User: The target is Maturase K from Rotaria: MIKLHSLTHLTMTLYNLEFDDFEEFLLKLCSPLQLFDAKIKSRDRSYLNADRWERFISQNMTSLIRFTFRYSDIIDDEFELTFYHSLINRFTSSFWIDRKWFFKLFIKENELIYSIRPYQYVSRDRKLQI

The starting design is this nanobody: QVQLVESGGGLVQAGGSLRLSCAASGSISSSNIIGWYRQAPGKQRELVAAIFGNGATIYADSVKGRFTLSRDNAKNTVYLQMNSLKPEDTAVYYCNVLSGSNYWGQGTQVTVSS

This is the structural model for those sequences.
Amino acid sequence: MIKLHSLTHLTMTLYNLEFDDFEEFLLKLCSPLQLFDAKIKSRDRSYLNADRWERFISQNMTSLIRFTFRYSDIIDDEFELTFYHSLINRFTSSFWIDRKWFFKLFIKENELIYSIRPYQYVSRDRKLQI
Amino acid sequence: QVQLVESGGGLVQAGGSLRLSCAASGSISSSNIIGWYRQAPGKQRELVAAIFGNGATIYADSVKGRFTLSRDNAKNTVYLQMNSLKPEDTAVYYCNVLSGSNYWGQGTQVTVSS
Repeated sequence: MIKLHSLTHLTMTLYNLEFDDFEEFLLKLCSPLQLFDAKIKSRDRSYLNADRWERFISQNMTSLIRFTFRYSDIIDDEFELTFYHSLINRFTSSFWIDRKWFFKLFIKENELIYSIRPYQYVSRDRKLQI
Repeated sequence: QVQLVESGGGLVQAGGSLRLSCAASGSISSSNIIGWYRQAPGKQRELVAAIFGNGATIYADSVKGRFTLSRDNAKNTVYLQMNSLKPEDTAVYYCNVLSGSNYWGQGTQVTVSS
């Protein structure tokens, strides 16, 4: 079996993809990714599960150096910030901190935007907002 | 075992459109993920886009908004609609099942002239 062993950088936009399908895609891609940049337009809140990401990356993406992730979802009447607090506060384990992958949360118009970005030196760097 | 055959390539001016077809010799399972790849001379093959059995899609940022995947299960065919083509899109295009096949077809040549 010949796999895409030369694929080390992947920058993609994903539409209507549940996290289960996204995991399957990455497993079937079977590539030693070093840089992964994904923009996901989905209503699947599973993308906010820090423990699930940690397990998946630790087990299946061992070459990963740079992880950039932007997830967006529409804010509706069922939106509840305290529920999001319980999910997003778990992006603070040693796994994330040691890799310098910083979580940010924004609300822009009617859209909730989650991003995980690598550390970058900036003299006027901004603190994470929740 | 599914065999996939690419077609629909050609020569087109920048800004033009082409539709590529990926025809399967047998049923494409709903669990199969079909990927379109491209390879320009002297470059590595890269993933351009992929489509799941349920219709979910993934696009490389270089083609996002210009390329559209669709799937016709009755014909066992996946289509790649390529709009607003650029000279940088010039390549041989291949389709294949993700992780399921070591075999690549001859591909279909797309040439975009400036």

How does it sit on the target?

Model: All structures and binding effects here are computed, not measured. Numbering is sequential along each chain, without an antibody scheme.

The binder's CDR2 and adjoining framework run alongside a target strand, with Thr57, Tyr59 and Asp61 making backbone hydrogen bonds to target Tyr15, Thr13 and Thr11. Binder Phe52 and Ile58 rest against target Leu17 and Phe25, while CDR1 and CDR3 meet the target helix around Phe25 and Lys28. Each change is made to the template, meaning the best design so far.

User: What is the predicted effect on binding of changing alanine 56 to glycine in CDR2?

Model: Positive, and this design becomes the template. Ala56 leans on target Leu17, whereas Gly56 only grazes target Tyr15, Asn16 and Leu17. The contacts don't explain the gain, though glycine may ease crowding or allow a more suitable backbone shape.

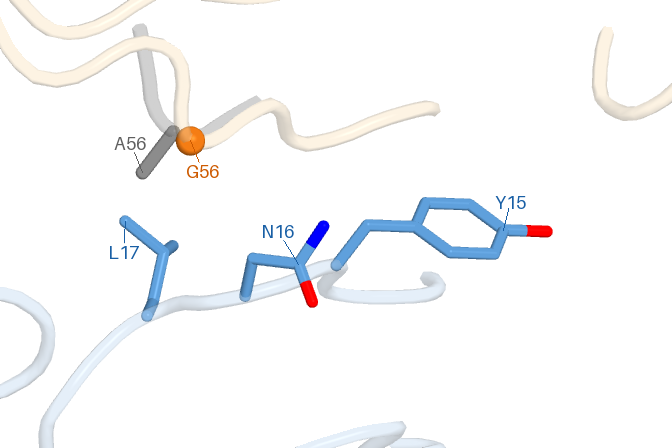
Alanine 56 to glycine, with the old side chain gray, the new residue orange, and target Tyr15, Asn16 and Leu17 blue. The close-ups each come from a single predicted structure, whose polar contacts are dashed; the description keeps to bonds found in a majority of the models.

User: Does glycine 56 to asparagine cost us anything?

Model: Yes, predicted binding drops, so glycine stays. Asn56 reaches target Leu17 and binder Lys64 gains a hydrogen bond to target Tyr15, but the bonds from binder Asn54 to target Asp21 and binder Thr57 to target Tyr15 disappear. Accommodating the side chain may displace CDR2.

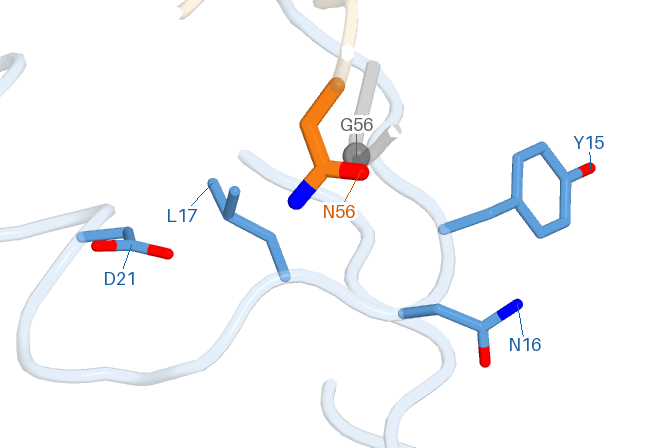
Glycine 56 to asparagine, beside target Tyr15, Asn16, Leu17 and Asp21.

User: Does changing phenylalanine 52 to asparagine in CDR2 retain, exceed or fall short of the template's binding?

Model: It is predicted to fall far short and is dropped. Phe52 lies against target Leu17, Asp21 and Phe25, while the Asn52 design cannot be placed reliably. A small polar amide probably cannot cover this largely hydrophobic patch.

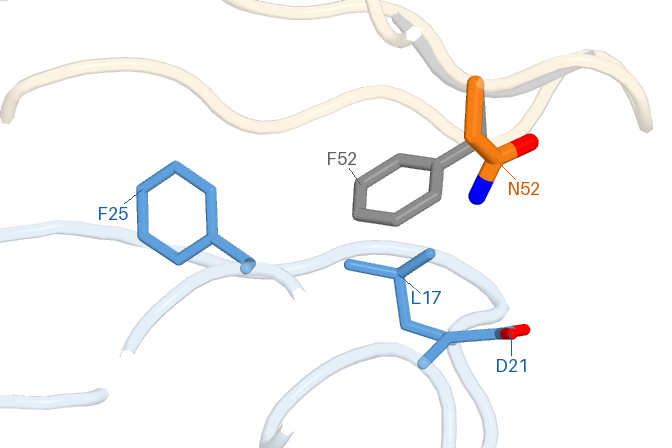
Phenylalanine 52 to asparagine, overlaid on the template's pose near target Leu17, Asp21 and Phe25.

User: Does a design with phenylalanine 52 to lysine and threonine 57 to phenylalanine, both in CDR2, lose affinity?

Model: Yes, predicted affinity falls sharply, and neither change is kept. No dependable pose shows what replaces the Phe52 packing or Thr57's backbone bond to target Tyr15. Burying lysine's charge could be costly, but the two effects cannot be separated.

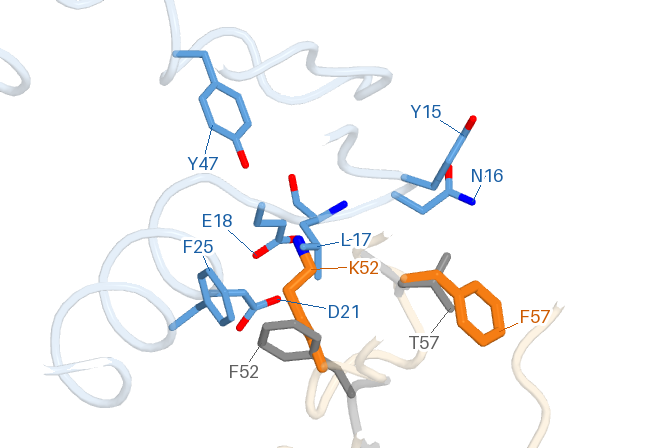
Phenylalanine 52 to lysine and threonine 57 to phenylalanine, overlaid on the template's pose near target Tyr15, Leu17, Asp21 and Phe25.

User: After glycine 56 to methionine, does binding go down?

Model: Yes, computed binding goes down steeply, so the template stands. Glycine just skims the target around Asn16, and with methionine the binder's placement is uncertain. There may be no room for a long side chain.

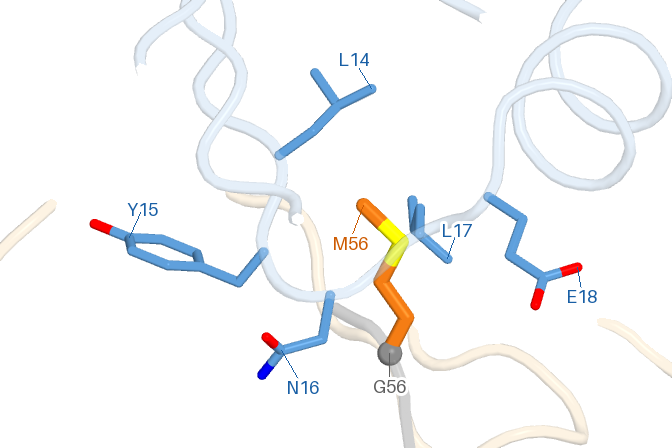
Glycine 56 to methionine, overlaid on the template's pose along target Leu14 through Glu18.

User: What is the effect of phenylalanine 52 to arginine?

Model: Strongly negative for predicted binding, so Phe52 stays. Arginine could in principle pair with target Asp21, but no convincing pose emerges. Its charged tip is probably a poor substitute for a ring against target Leu17 and Phe25.

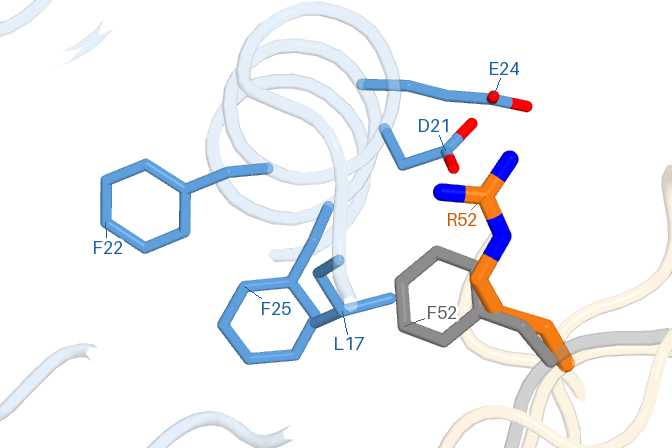
Phenylalanine 52 to arginine, overlaid on the template's pose near target Leu17, Asp21, Glu24 and Phe25.

User: Is there any cost to changing glycine 56 to leucine?

Model: Yes, a large loss of expected binding, and glycine remains. Leucine might seem suited to target Leu17, which glycine only brushes, yet this design has no trustworthy pose. Space or backbone shape apparently matters more here than hydrophobicity.

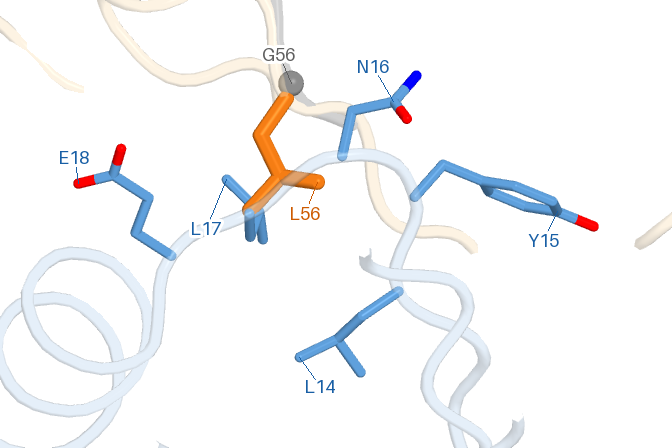
Glycine 56 to leucine, overlaid on the template's pose along target Leu14 through Glu18.

User: With glycine 56 to phenylalanine, plus asparagine 102 to tryptophan in CDR3, does binding match, exceed or fall short of the template's?

Model: It falls short in the prediction, and neither change carries forward. The binder sits differently: Phe56 meets target Met12 and Leu14, away from glycine's place near Leu17, and position 102 trades target Ile2 for Phe25 and Lys28. The rings may favor another arrangement, but neither can be blamed alone.

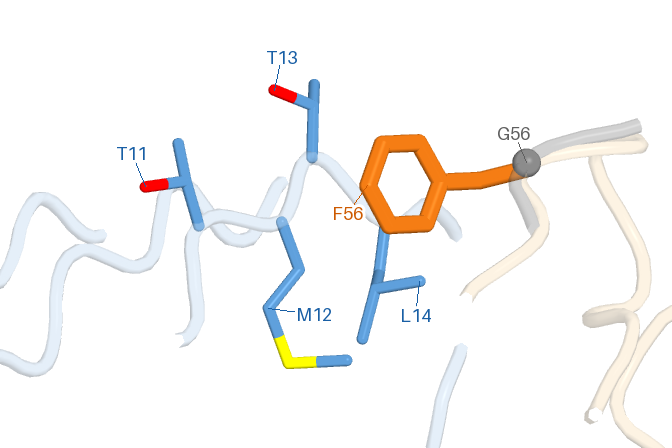
Glycine 56 to phenylalanine, with the template overlaid on the new pose beside target Thr11 through Leu14.

User: Do we lose affinity with alanine 50 to tryptophan and phenylalanine 52 to valine, both in CDR2?

Model: Yes, modelled affinity is lower, so the template is unchanged. Trp50 presses on target Phe25, which Ala50 hardly reaches, and binder Ile33 also gains contact there. Val52 keeps target Leu17 but loses Asp21 and Phe25. The new ring may only partly compensate for the missing one.

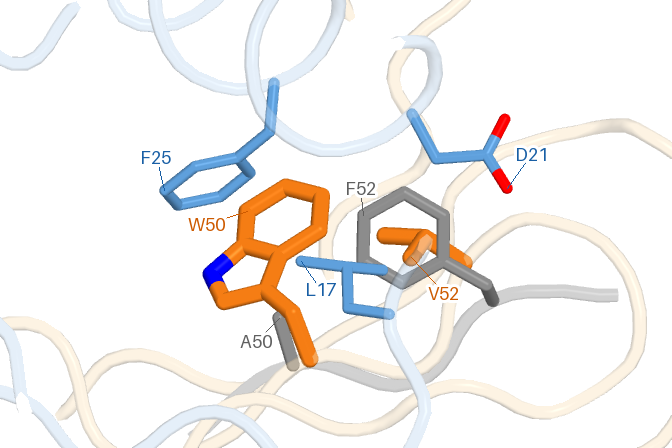
Alanine 50 to tryptophan and phenylalanine 52 to valine, with target Leu17, Asp21 and Phe25.

User: Does binding decline after tyrosine 59 to serine in CDR2?

Model: Yes, it is predicted to decline, and serine is not kept. The backbone bond to target Thr13 survives, but packing against target Tyr15 goes, as does binder Asp61's contact with target Met12. Serine seems too small to reach the target's ring.

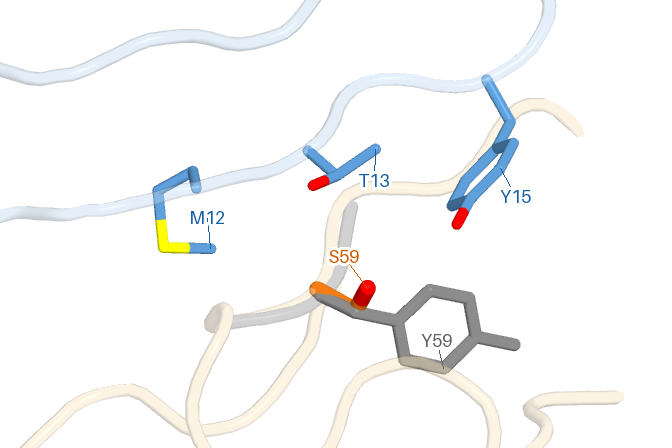
Tyrosine 59 to serine, with target Met12, Thr13 and Tyr15.

User: What is the combined effect of asparagine 54 to isoleucine and tyrosine 59 to arginine in CDR2?

Model: Very negative for computed binding, so both are discarded. Isoleucine's side chain cannot replace Asn54's hydrogen bond to target Asp21, and arginine puts a charge where Tyr59 meets target Tyr15. Either could matter, and the pose is too uncertain to say more.

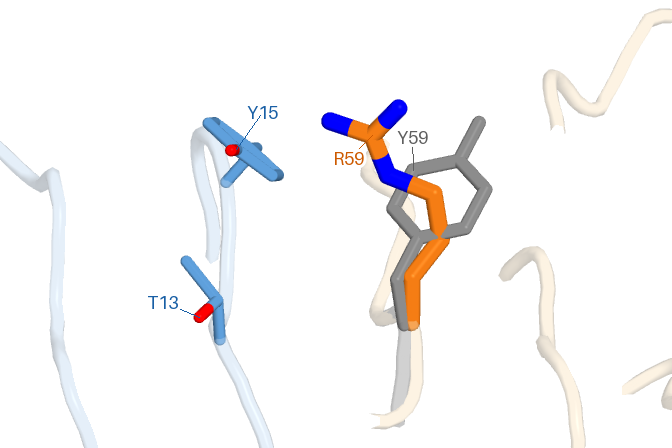
Tyrosine 59 to arginine, overlaid on the template's pose near target Thr13 and Tyr15.

User: Does threonine 57 to leucine cost any binding?

Model: No, it gains predicted binding and becomes the template, alongside Gly56. Leucine keeps threonine's backbone bond to target Tyr15. The new contacts lie elsewhere: binder Ile33, Leu47 and Ile58 meet target Phe25, Leu10 and Phe22, respectively. That suggests the whole binder settles more snugly.

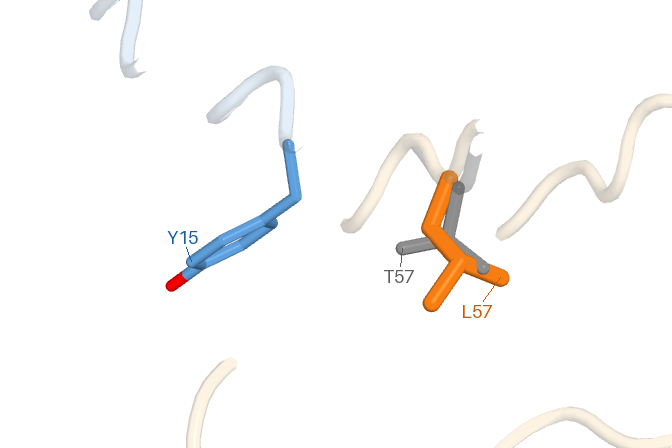
Threonine 57 to leucine, beside target Tyr15.

User: With tyrosine 59 to valine, plus leucine 98 to tyrosine in CDR3, does the design retain, exceed or fall short of the template's binding?

Model: It is predicted to exceed it, and both changes enter the template. Val59 preserves the backbone bond to target Thr13 and the packing against target Tyr15, which binder Leu57 now joins. Leu98 contacts target Phe25 and Lys28, and Tyr98 only Lys28. Closer packing around Tyr15 may help, but neither change earns the credit alone.

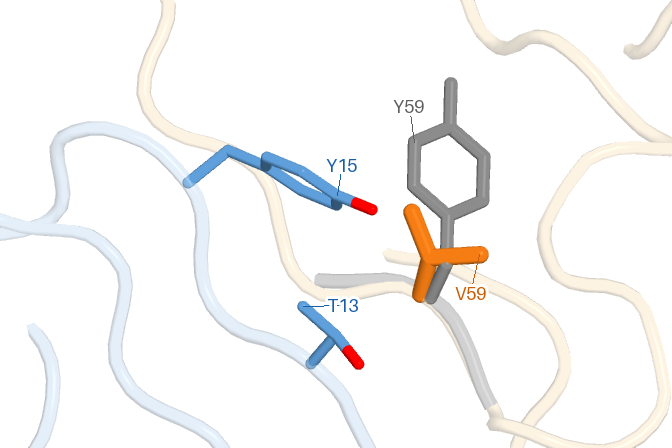
Tyrosine 59 to valine, with target Thr13 and Tyr15.

User: Does the tyrosine 98 to glutamine design lose affinity?

Model: No, expected affinity is about the same, so the template keeps Tyr98. Glutamine maintains the contact with target Lys28 and adds Phe25 without clear benefit. An aromatic ring appears unnecessary here.

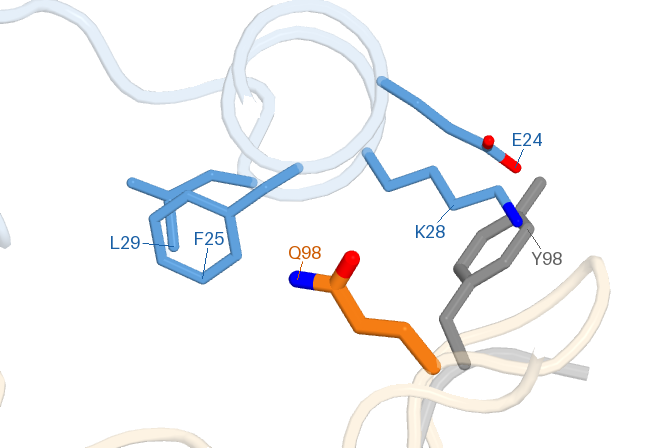
Tyrosine 98 to glutamine, with target Glu24, Phe25, Lys28 and Leu29.

User: After tyrosine 98 to tryptophan, does binding go down?

Model: No, predicted binding stays roughly level, and Tyr98 remains. Either ring rests against target Lys28, so the larger one seems to add little.

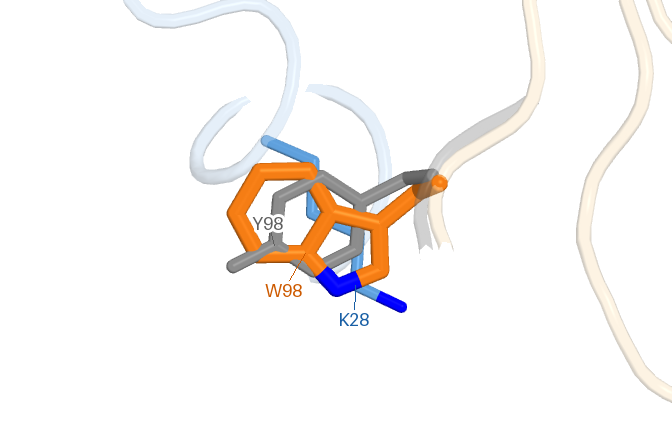
Tyrosine 98 to tryptophan, beside target Lys28.

User: Which design is best overall?

Model: The one combining alanine 56 to glycine, threonine 57 to leucine, tyrosine 59 to valine and leucine 98 to tyrosine. It is predicted to bind far better than the start, with a confidently modelled interface.

Its sequence is: QVQLVESGGGLVQAGGSLRLSCAASGSISSSNIIGWYRQAPGKQRELVAAIFGNGGLIVADSVKGRFTLSRDNAKNTVYLQMNSLKPEDTAVYYCNVYSGSNYWGQGTQVTVSS

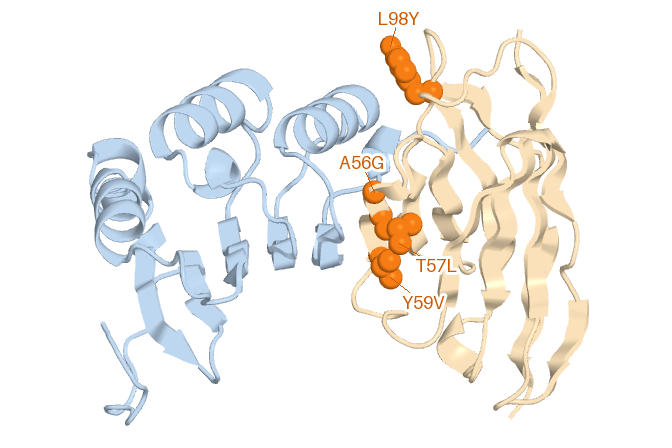
The final complex, with the target pale blue, the binder pale orange and side chains that differ from the start as orange spheres.

User: What does this target want from a binder?

Model: The predictions favor backbone pairing between binder positions 57, 59 and 61 and the target strand, with Phe52 and Ile58 covering the hydrophobic patch around target Leu17 and Phe25. Binder Asn54 adds a hydrogen bond to target Asp21, and binder Asp61 a salt bridge to target Lys39, though neither is tested alone.

On the binder, they favor phenylalanine at 52, glycine at 56, leucine at 57, and enough nonpolar surface at 59 to reach target Tyr15. Position 98 accepts tyrosine, glutamine or tryptophan about equally. They argue against polar or charged replacements at 52, added bulk at 56 and serine at 59.